Client: Which surface of the target, bacterial integration host factor subunit beta, does this minibinder cover?

Target: MTKADLVEDVMEAIGPGVTKKDCALILDGFLNAAKRGLEKGESIEIRGFGTLAVRKRKSRLARNPRTGEAVRVPARKVPVFKPSKHLKSCVG

Starting binder: MDMDAEDAKEFLKSLKEGAEEGDKMLEEAEKKRDSPPVRIHRALFKVMSKYMIKMAEEMVKEAEAS

Modelled complex:
């Protein structure tokens, strides 16, 4: 699936009054904003859609399930997506 | 954000699960009030979810290629 395919899907969903260029700009803007926020380690709330949250994972010891050997998992940042709890009621 | 393959796969999983959960919420809203705004909202949610899933799939491929 390419960006052009996604633009066509958006055009179909919104209908007349929005050009292909407008849809492409919106998708690019959305993706770029999400990437920037994740790179800065910031959560991004998108009203009517959901939240791109960033979780810190602490360094800790874990076990290799095949060998039982302790393995150190380093501290890191992991993104997660959560749909908005208000999707049932936002437009309804 | 530099992610290893395991973290990228975890992100991709959260996107797929969240996309399914969100679509079910909007499907329920559509059943209660089938209207153009509700149908448009659900369609946009699906498209944006697909786009994010595609992005995350590329992140997994890049992490595995490294």
């Amino acid at each position: 699936m390419t960006k052009a395919d996604l633009v066509e899907d958006v055009m179909e969903a919104i209908g007349p009054g929005v050009t292909k260029k407008d849809c492409a700009l919106i998708l690019d803007g959305f993706l770029n904003a999400a990437k920037r926020g994740l790179e800065k380690g910031e959560s991004i709330e998108i009203r009517g859609f959901g939240t791109l949250a960033v979780r810190k994972r602490k360094s800790r010891l874990a076990r290799n399930p095949r060998t039982g050997e302790a393995v150190r998992v380093p501290a890191r940042k992991v993104p997660v997506f959560k749909p908005s709890k208000h999707l049932k009621s936002c437009v309804g | 954000m530099d992610m290893d393959a395991e973290d990228a796969k975890e992100f991709l999983k959260s996107l797929k699960e969240g996309a399914e959960e969100g679509d079910k919420m909007l499907e329920e809203a559509e059943k209660k009030r089938d209207s153009p705004p509700v149908r448009i909202h659900r369609a946009l949610f699906k498209v944006m979810s697909k786009y994010m899933i595609k992005m995350a799939e590329e992140m997994v491929k890049e992490a595995e290629a490294s």

Consultant: Its first helix lies along the target's strands around Pro79 and Phe81. Its second covers a largely hydrophobic surface including target Leu6, Phe30 and Phe49. All structures and binding effects here are computed, not measured.

Client: Binder Asp2 has no steady contact, while His41 hydrogen-bonds to target Gly48's backbone and touches Val91. Would an Asp2His, His41Gln variant outcompete the starting design?

Consultant: Plausibly not; they are predicted to be evenly matched, so the start stays. His2 remains unengaged, and Gln41 trades the old contacts for target Cys90, suggesting that hydrogen bond is dispensable.

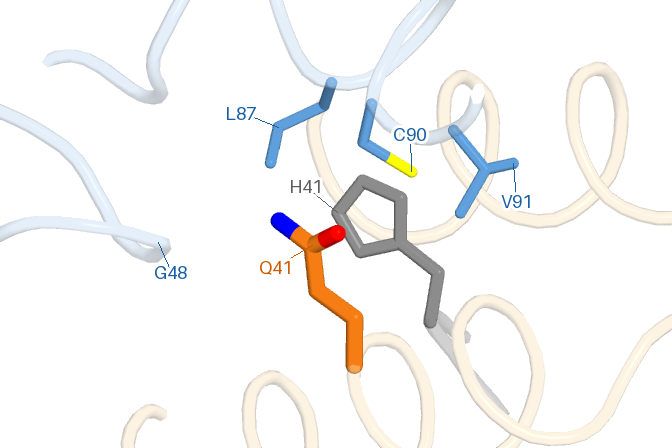
His41Gln with target Gly48, Cys90 and Val91, showing the old side chain in gray, the new in orange and target residues in blue. Here and below, any dashes link polar atoms that lie close in one sampled model; the text follows the consensus of the predictions, so the two can differ.

Client: In the second helix, Ser49 grazes target Phe49, and Met55 meets target Leu31 and Lys35. Would dropping Ser49Tyr with Met55Glu mean missing a better binder?

Consultant: No, drop it; predicted binding falls sharply, and no reliable pose emerges. Either added bulk or a charge beside leucine could be responsible.

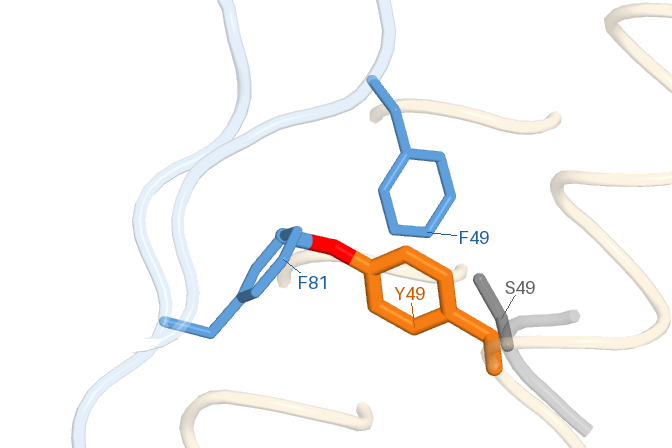
Ser49Tyr with target Phe49 and Phe81.

Client: First-helix Gly18 brushes target Phe81 and Pro83. Tell me whether Gly18Phe, with His41Gln again, gains or loses affinity.

Consultant: It loses predicted affinity, and its placement is uncertain. The earlier variant tolerates Gln41, so I suspect the ring lacks room.

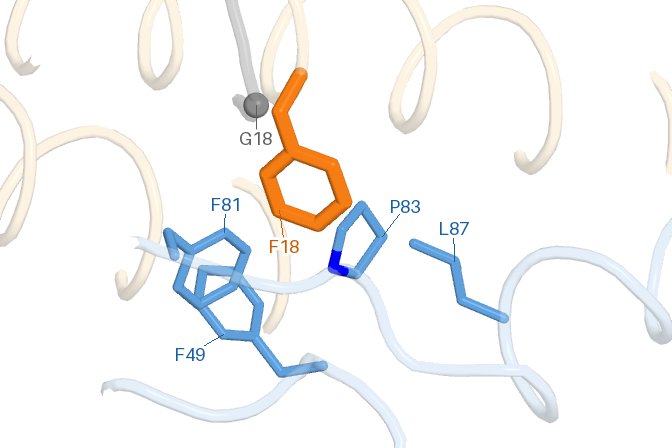
Gly18Phe with target Phe81 and Pro83.

Client: Binder Met52 nestles among target Phe30, Phe49, Leu52 and Phe81. Would Met52Ile help or hurt?

Consultant: Hurt, in the prediction. There is no dependable pose, but branched isoleucine may fit this pocket less well than flexible methionine.

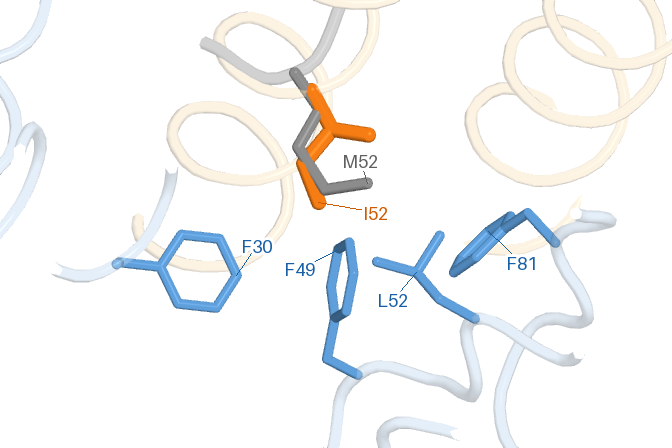
Met52Ile with target Phe30, Phe49, Leu52 and Phe81.

Client: Binder Phe11 rests against target Leu52, Pro79 and Val80. Would Phe11Leu, plus Ser49Gln beside target Phe49, outcompete the start?

Consultant: No, it is expected to lose, with its contacts unresolved. Leucine may underfill the ring's space, though glutamine could also interfere.

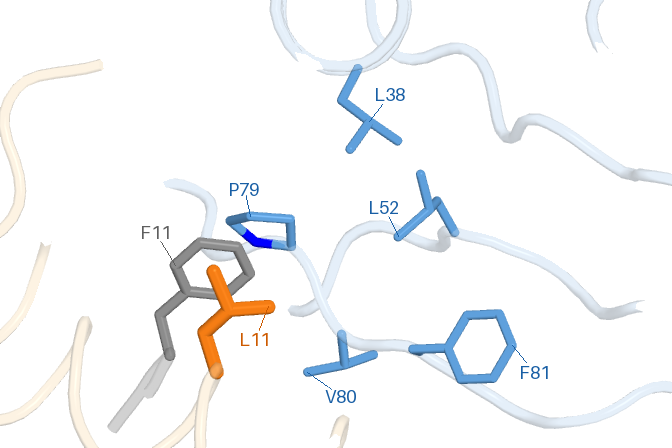
Phe11Leu with target Leu52, Pro79 and Val80.

Client: Second-helix Met48 lies against target Phe30 and Phe49. If I drop Met48Glu, do I miss a better binder?

Consultant: Yes, keep it; it is predicted to bind better and becomes the best design so far. Glu48 retains both phenylalanines. Binder Leu44 gains target Ile26 and binder Tyr51 gains target Met1 and Phe30, while binder Phe11 loses target Val80. Perhaps glutamate's methylenes preserve the packing as its neighbors settle, but the contacts reveal no role for its charge.

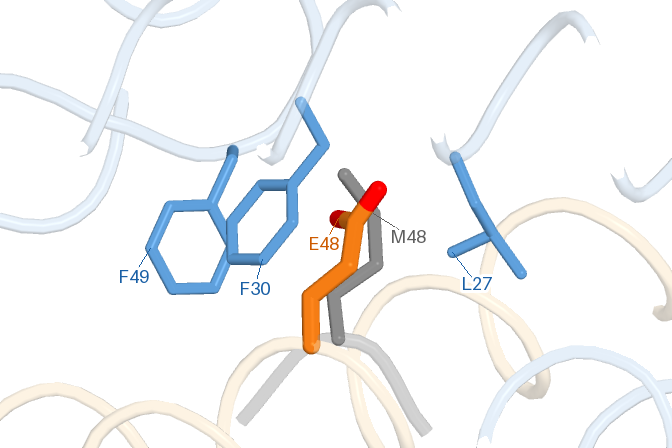
Met48Glu with target Leu27, Phe30 and Phe49.

Client: Binder Phe11 now touches target Leu38, Leu52 and Pro79, and binder Met59 just reaches that Leu38. Does Phe11Asn with Met59His gain or lose affinity?

Consultant: It loses a great deal of computed affinity and has no trustworthy pose. Small, polar asparagine probably suits this hydrophobic patch poorly, although its effect isn't isolated.

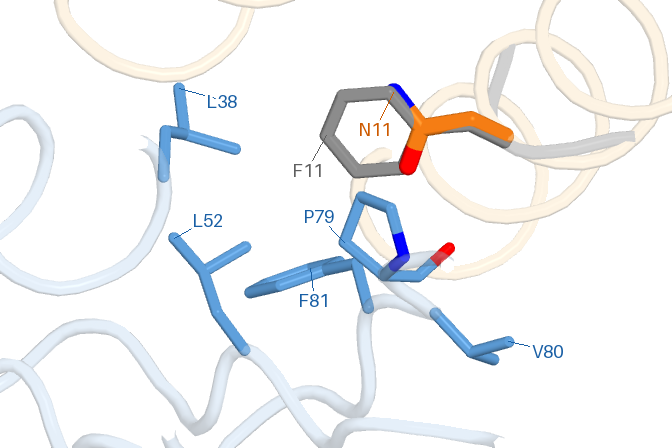
Phe11Asn overlaid on the earlier pose, with target Leu38, Leu52 and Pro79.

Client: Binder Leu15 contacts target Phe81, and Met52 now meets target Phe30, Ala34, Phe49 and Leu52. Would Leu15Met with Met52Asn help or hurt?

Consultant: Hurt badly, as modelled, leaving the arrangement uncertain. Burying an amide among hydrophobic side chains is a likely cost, and Met15 may contribute.

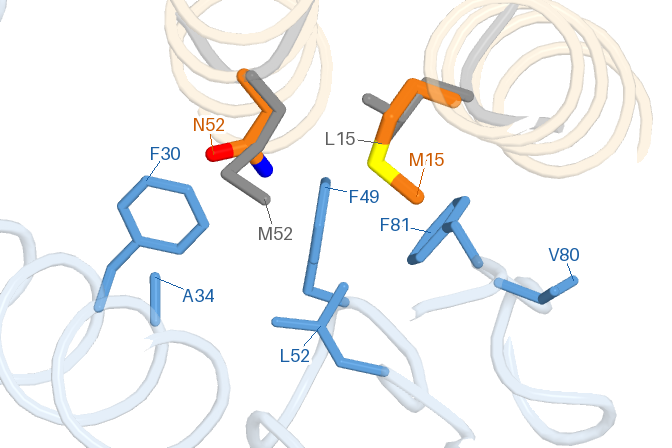
Met52Asn and Leu15Met overlaid on the earlier pose, with target Phe30, Phe49 and Phe81.

Client: In that same pocket, would Met52Phe alone outcompete the best design so far?

Consultant: No, it is predicted to lose. Phe52 keeps target Phe49 and Leu52 and reaches Ile46, but gives up Phe30 and Ala34. Binder Glu48 also loses target Phe30. Together with the isoleucine result, this suggests that the pocket selects for shape as well as hydrophobicity.

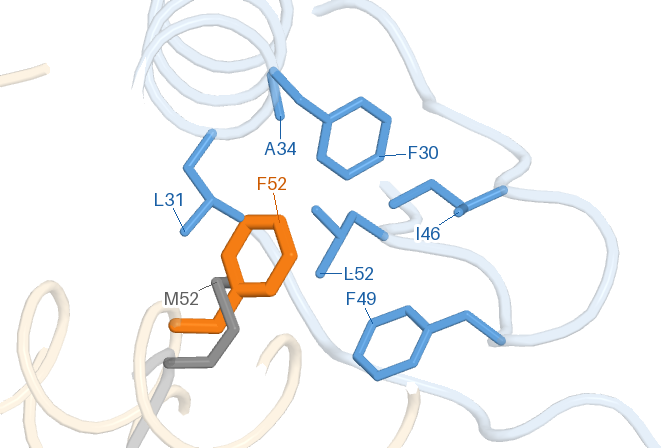
Met52Phe with target Phe30, Ile46, Phe49 and Leu52.

Client: Met3, in the binder's opening loop, touches target Pro79; second-helix Val47 meets target Leu6, Asp9 and Val10. Would skipping Met3Tyr with Val47Met cost me a better binder?

Consultant: No, predicted binding declines. Tyr3 adds target Val78, but Met47 keeps only target Asp9. The pose shifts, and binder Asp4 loses its salt bridge to target Arg60. The longer methionine may displace the helix, though either replacement could move the binder.

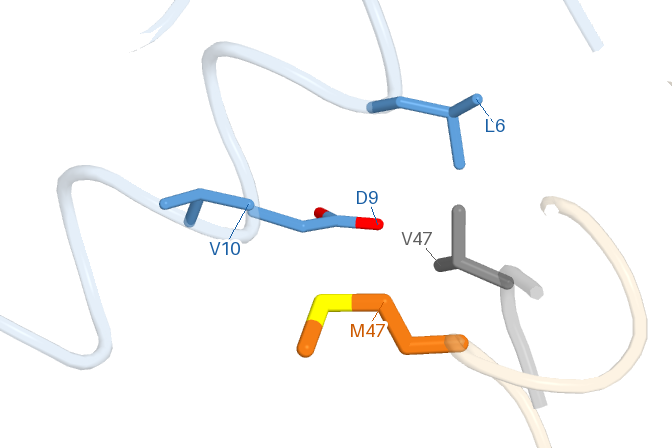
Val47Met with target Leu6, Asp9 and Val10.

Client: Binder Ala19 skims target Phe81, and Glu48 lies on target Phe30 and Phe49. Tell me whether Ala19Ile with Glu48Tyr gains or loses affinity.

Consultant: It is predicted to lose heavily. Ile19 settles against target Phe81 and Tyr48 keeps both rings, while contacts elsewhere come and go. Crowding is possible, but the contacts don't explain so large a fall.

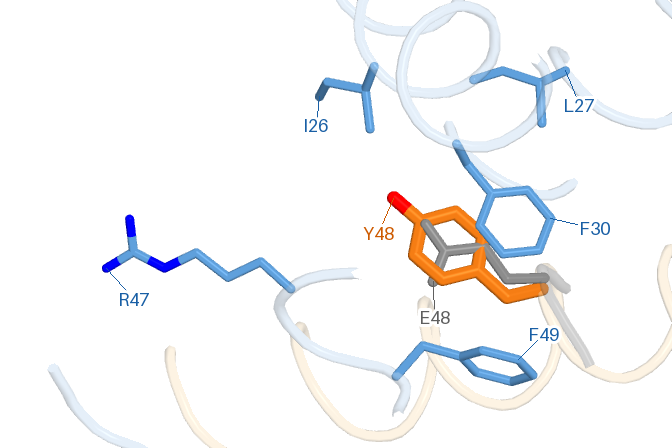
Glu48Tyr with target Phe30 and Phe49.

Client: Would Leu15Arg, replacing the first-helix leucine against target Phe81, help or hurt?

Consultant: Hurt severely, by prediction, with no credible pose. This lone replacement likely forces a long, charged side chain into a spot suited to nonpolar packing.

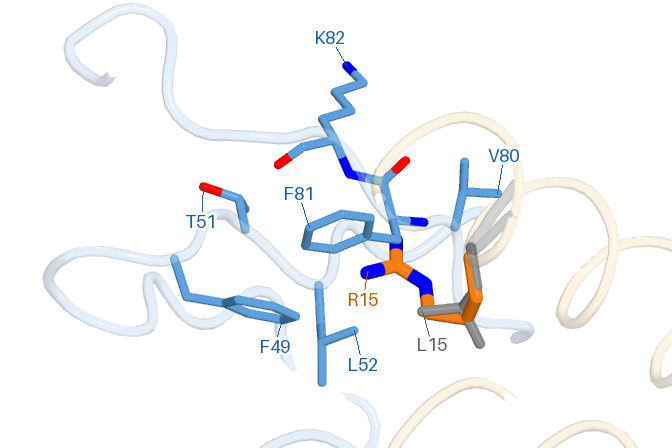
Leu15Arg overlaid on the earlier pose, with target Phe49 and Phe81.

Client: Neither binder Asp2 nor Pro36, early in the second helix, steadily contacts the target. Would Asp2His with Pro36Met outcompete the best design so far?

Consultant: Yes, it is predicted to, so both join Glu48. His2 stays free and Met36 grazes target Ile14. Binder Met1 gains a backbone hydrogen bond with target Leu38, and binder Met25 and Glu48 reach target Lys85 and Leu27, respectively. Removing proline may let the helix adjust, but neither replacement appears alone.

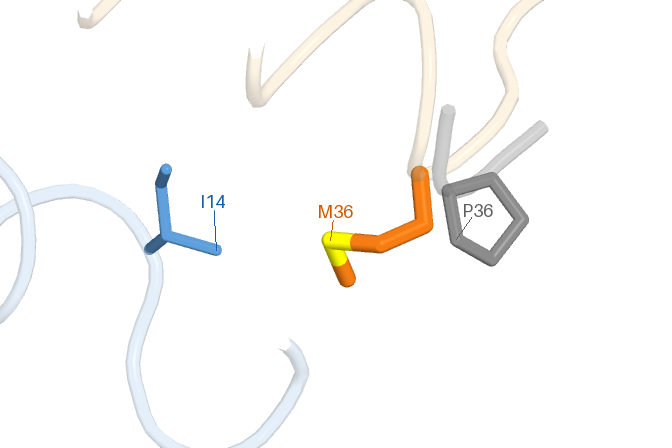
Pro36Met with target Ile14.

Client: Binder Ser14 touches target Val80 and hydrogen-bonds to Phe81's backbone; binder Met25 meets target Lys85, Leu87 and Lys88. Would leaving out Ser14Tyr with Met25His mean missing a better binder?

Consultant: No, modelled binding is far weaker, and the pose is unreliable. Tyrosine probably cannot reproduce serine's close hydrogen bond, and histidine may pack less well than methionine.

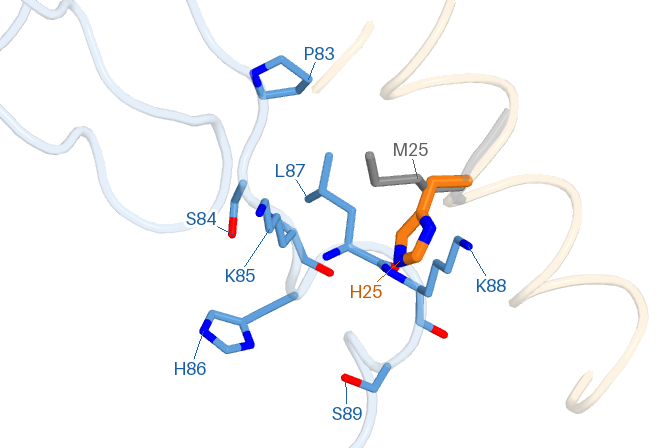
Met25His overlaid on the earlier pose, with target Lys85, Leu87 and Lys88.

Client: Binder Glu21 contacts target Pro83, and binder Lys54 contacts target Met1. Does Glu21Phe with Lys54Arg gain or lose affinity?

Consultant: Predicted affinity drops steeply. Phe21 keeps the proline contact, but Arg54 has no steady partner. The binder shifts, losing its hydrogen bond to target Leu38. That movement may be the cost, whichever replacement drives it.

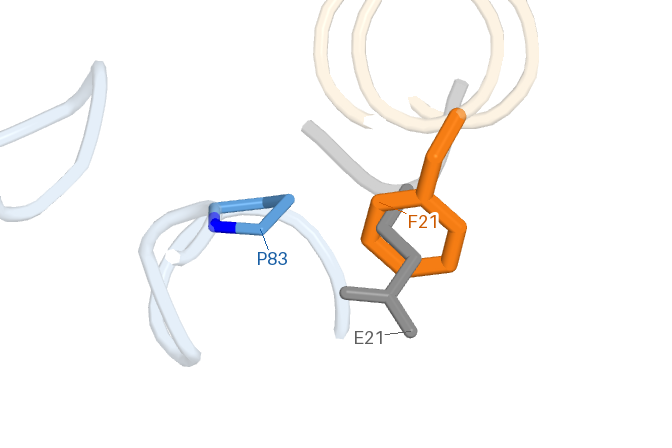
Glu21Phe with target Pro83.

Client: Binder Glu48 now touches target Leu27, Phe30 and Phe49. Would Glu48Leu, plus Lys54Gln beside target Met1, help or hurt?

Consultant: Hurt greatly, the prediction says. Leu48 keeps the rings but loses target Leu27, and Gln54 retains its contact. The hydrogen bond to target Leu38 disappears, while salt bridges form to target Arg55 and Arg57. These mixed changes don't clearly account for the size of the loss.

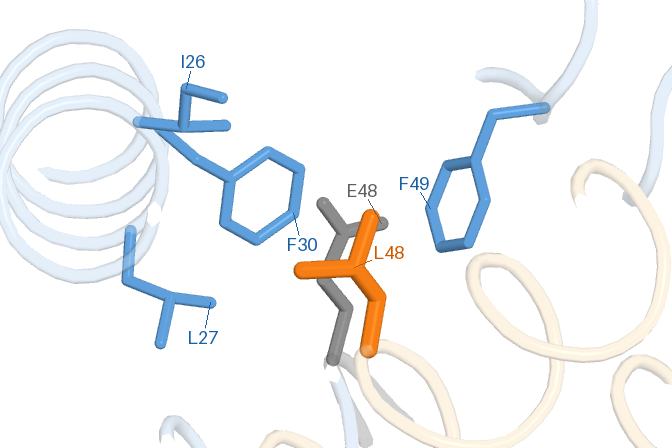
Glu48Leu with target Leu27, Phe30 and Phe49.

Client: Binder Ser14 holds target Val80 and Phe81, while Ser35, in the binder's connecting loop, has no steady contact. Would Ser14Leu with Ser35Leu outcompete the best design so far?

Consultant: No, it is expected to lose by a wide margin, with no convincing pose. Leucine's side chain cannot hydrogen-bond, so losing Ser14 is the likelier cause, though unproven.

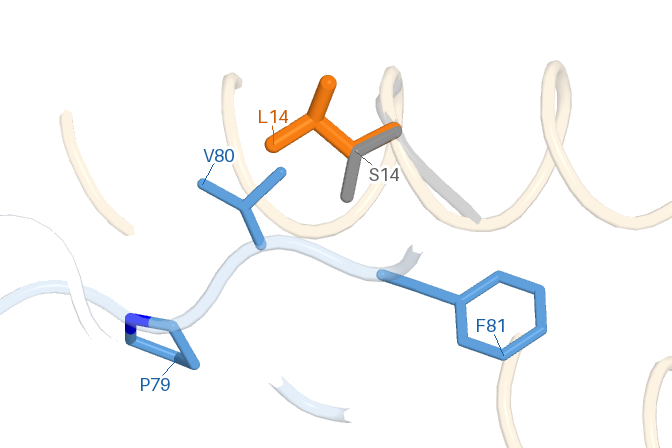
Ser14Leu overlaid on the earlier pose, with target Pro79, Val80 and Phe81.

Client: Binder Met1 has that backbone bond to target Leu38 and also touches Gly41 and Pro79; binder Val47 meets target Leu6, Asp9 and Val10. Would dropping Met1Gln with Val47Ala mean missing a better binder?

Consultant: Yes, keep both; predicted binding improves. Gln1 has no steady contact, and Ala47 only brushes valine's partners, so the contacts don't explain the gain. A smaller residue at 47 may ease the fit, consistent with the weaker Val47Met variant, but both results involve a second replacement.

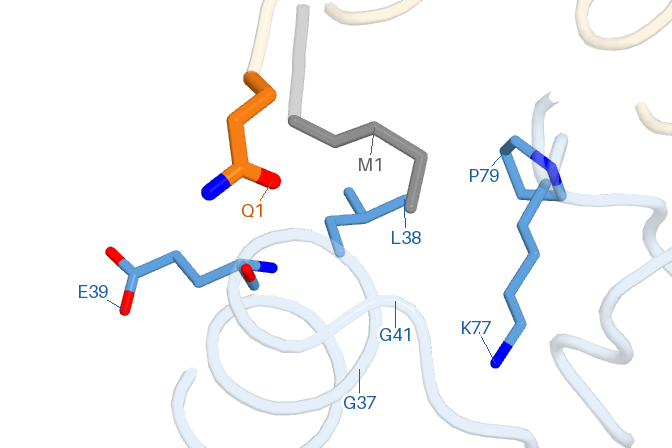
Met1Gln with target Leu38, Gly41 and Pro79.

Client: Which design is best overall?

Consultant: The one carrying Met1Gln, Asp2His, Pro36Met, Val47Ala and Met48Glu. It is predicted to bind far better than the start, with a confidently modelled interface.

Final binder: QHMDAEDAKEFLKSLKEGAEEGDKMLEEAEKKRDSMPVRIHRALFKAESKYMIKMAEEMVKEAEAS

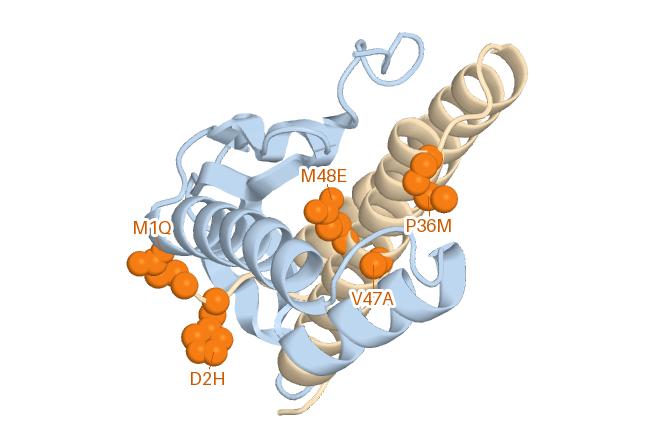
The final complex, with the target pale blue, the binder pale orange and side chains that differ from the start as orange spheres.

Client: What does this target want from a binder?

Consultant: The predictions favor a closely fitted hydrophobic center: aromatic Phe11 against target Leu38, Leu52 and Pro79, nonpolar Leu15 against target Phe81, and flexible Met52 against target Phe30 and Phe49. Binder Met25, Leu44, Phe45, Tyr51 and Met55 extend that packing.

They also favor small Ser14 bonding to the target backbone, glutamate at binder position 48, and possibly a small residue at 47. At the edge, binder Asp4, Glu6, Asp7 and Glu10 form salt bridges with target Arg57, Arg60 or Arg76, though no variant tests them.

They argue against arginine at binder position 15 and isoleucine or phenylalanine at 52. Less certainly, because those replacements come in pairs, they disfavor bulk at 14, 18, 47 and 49, polar residues at 11, 52 and 55, and leucine or tyrosine at 48.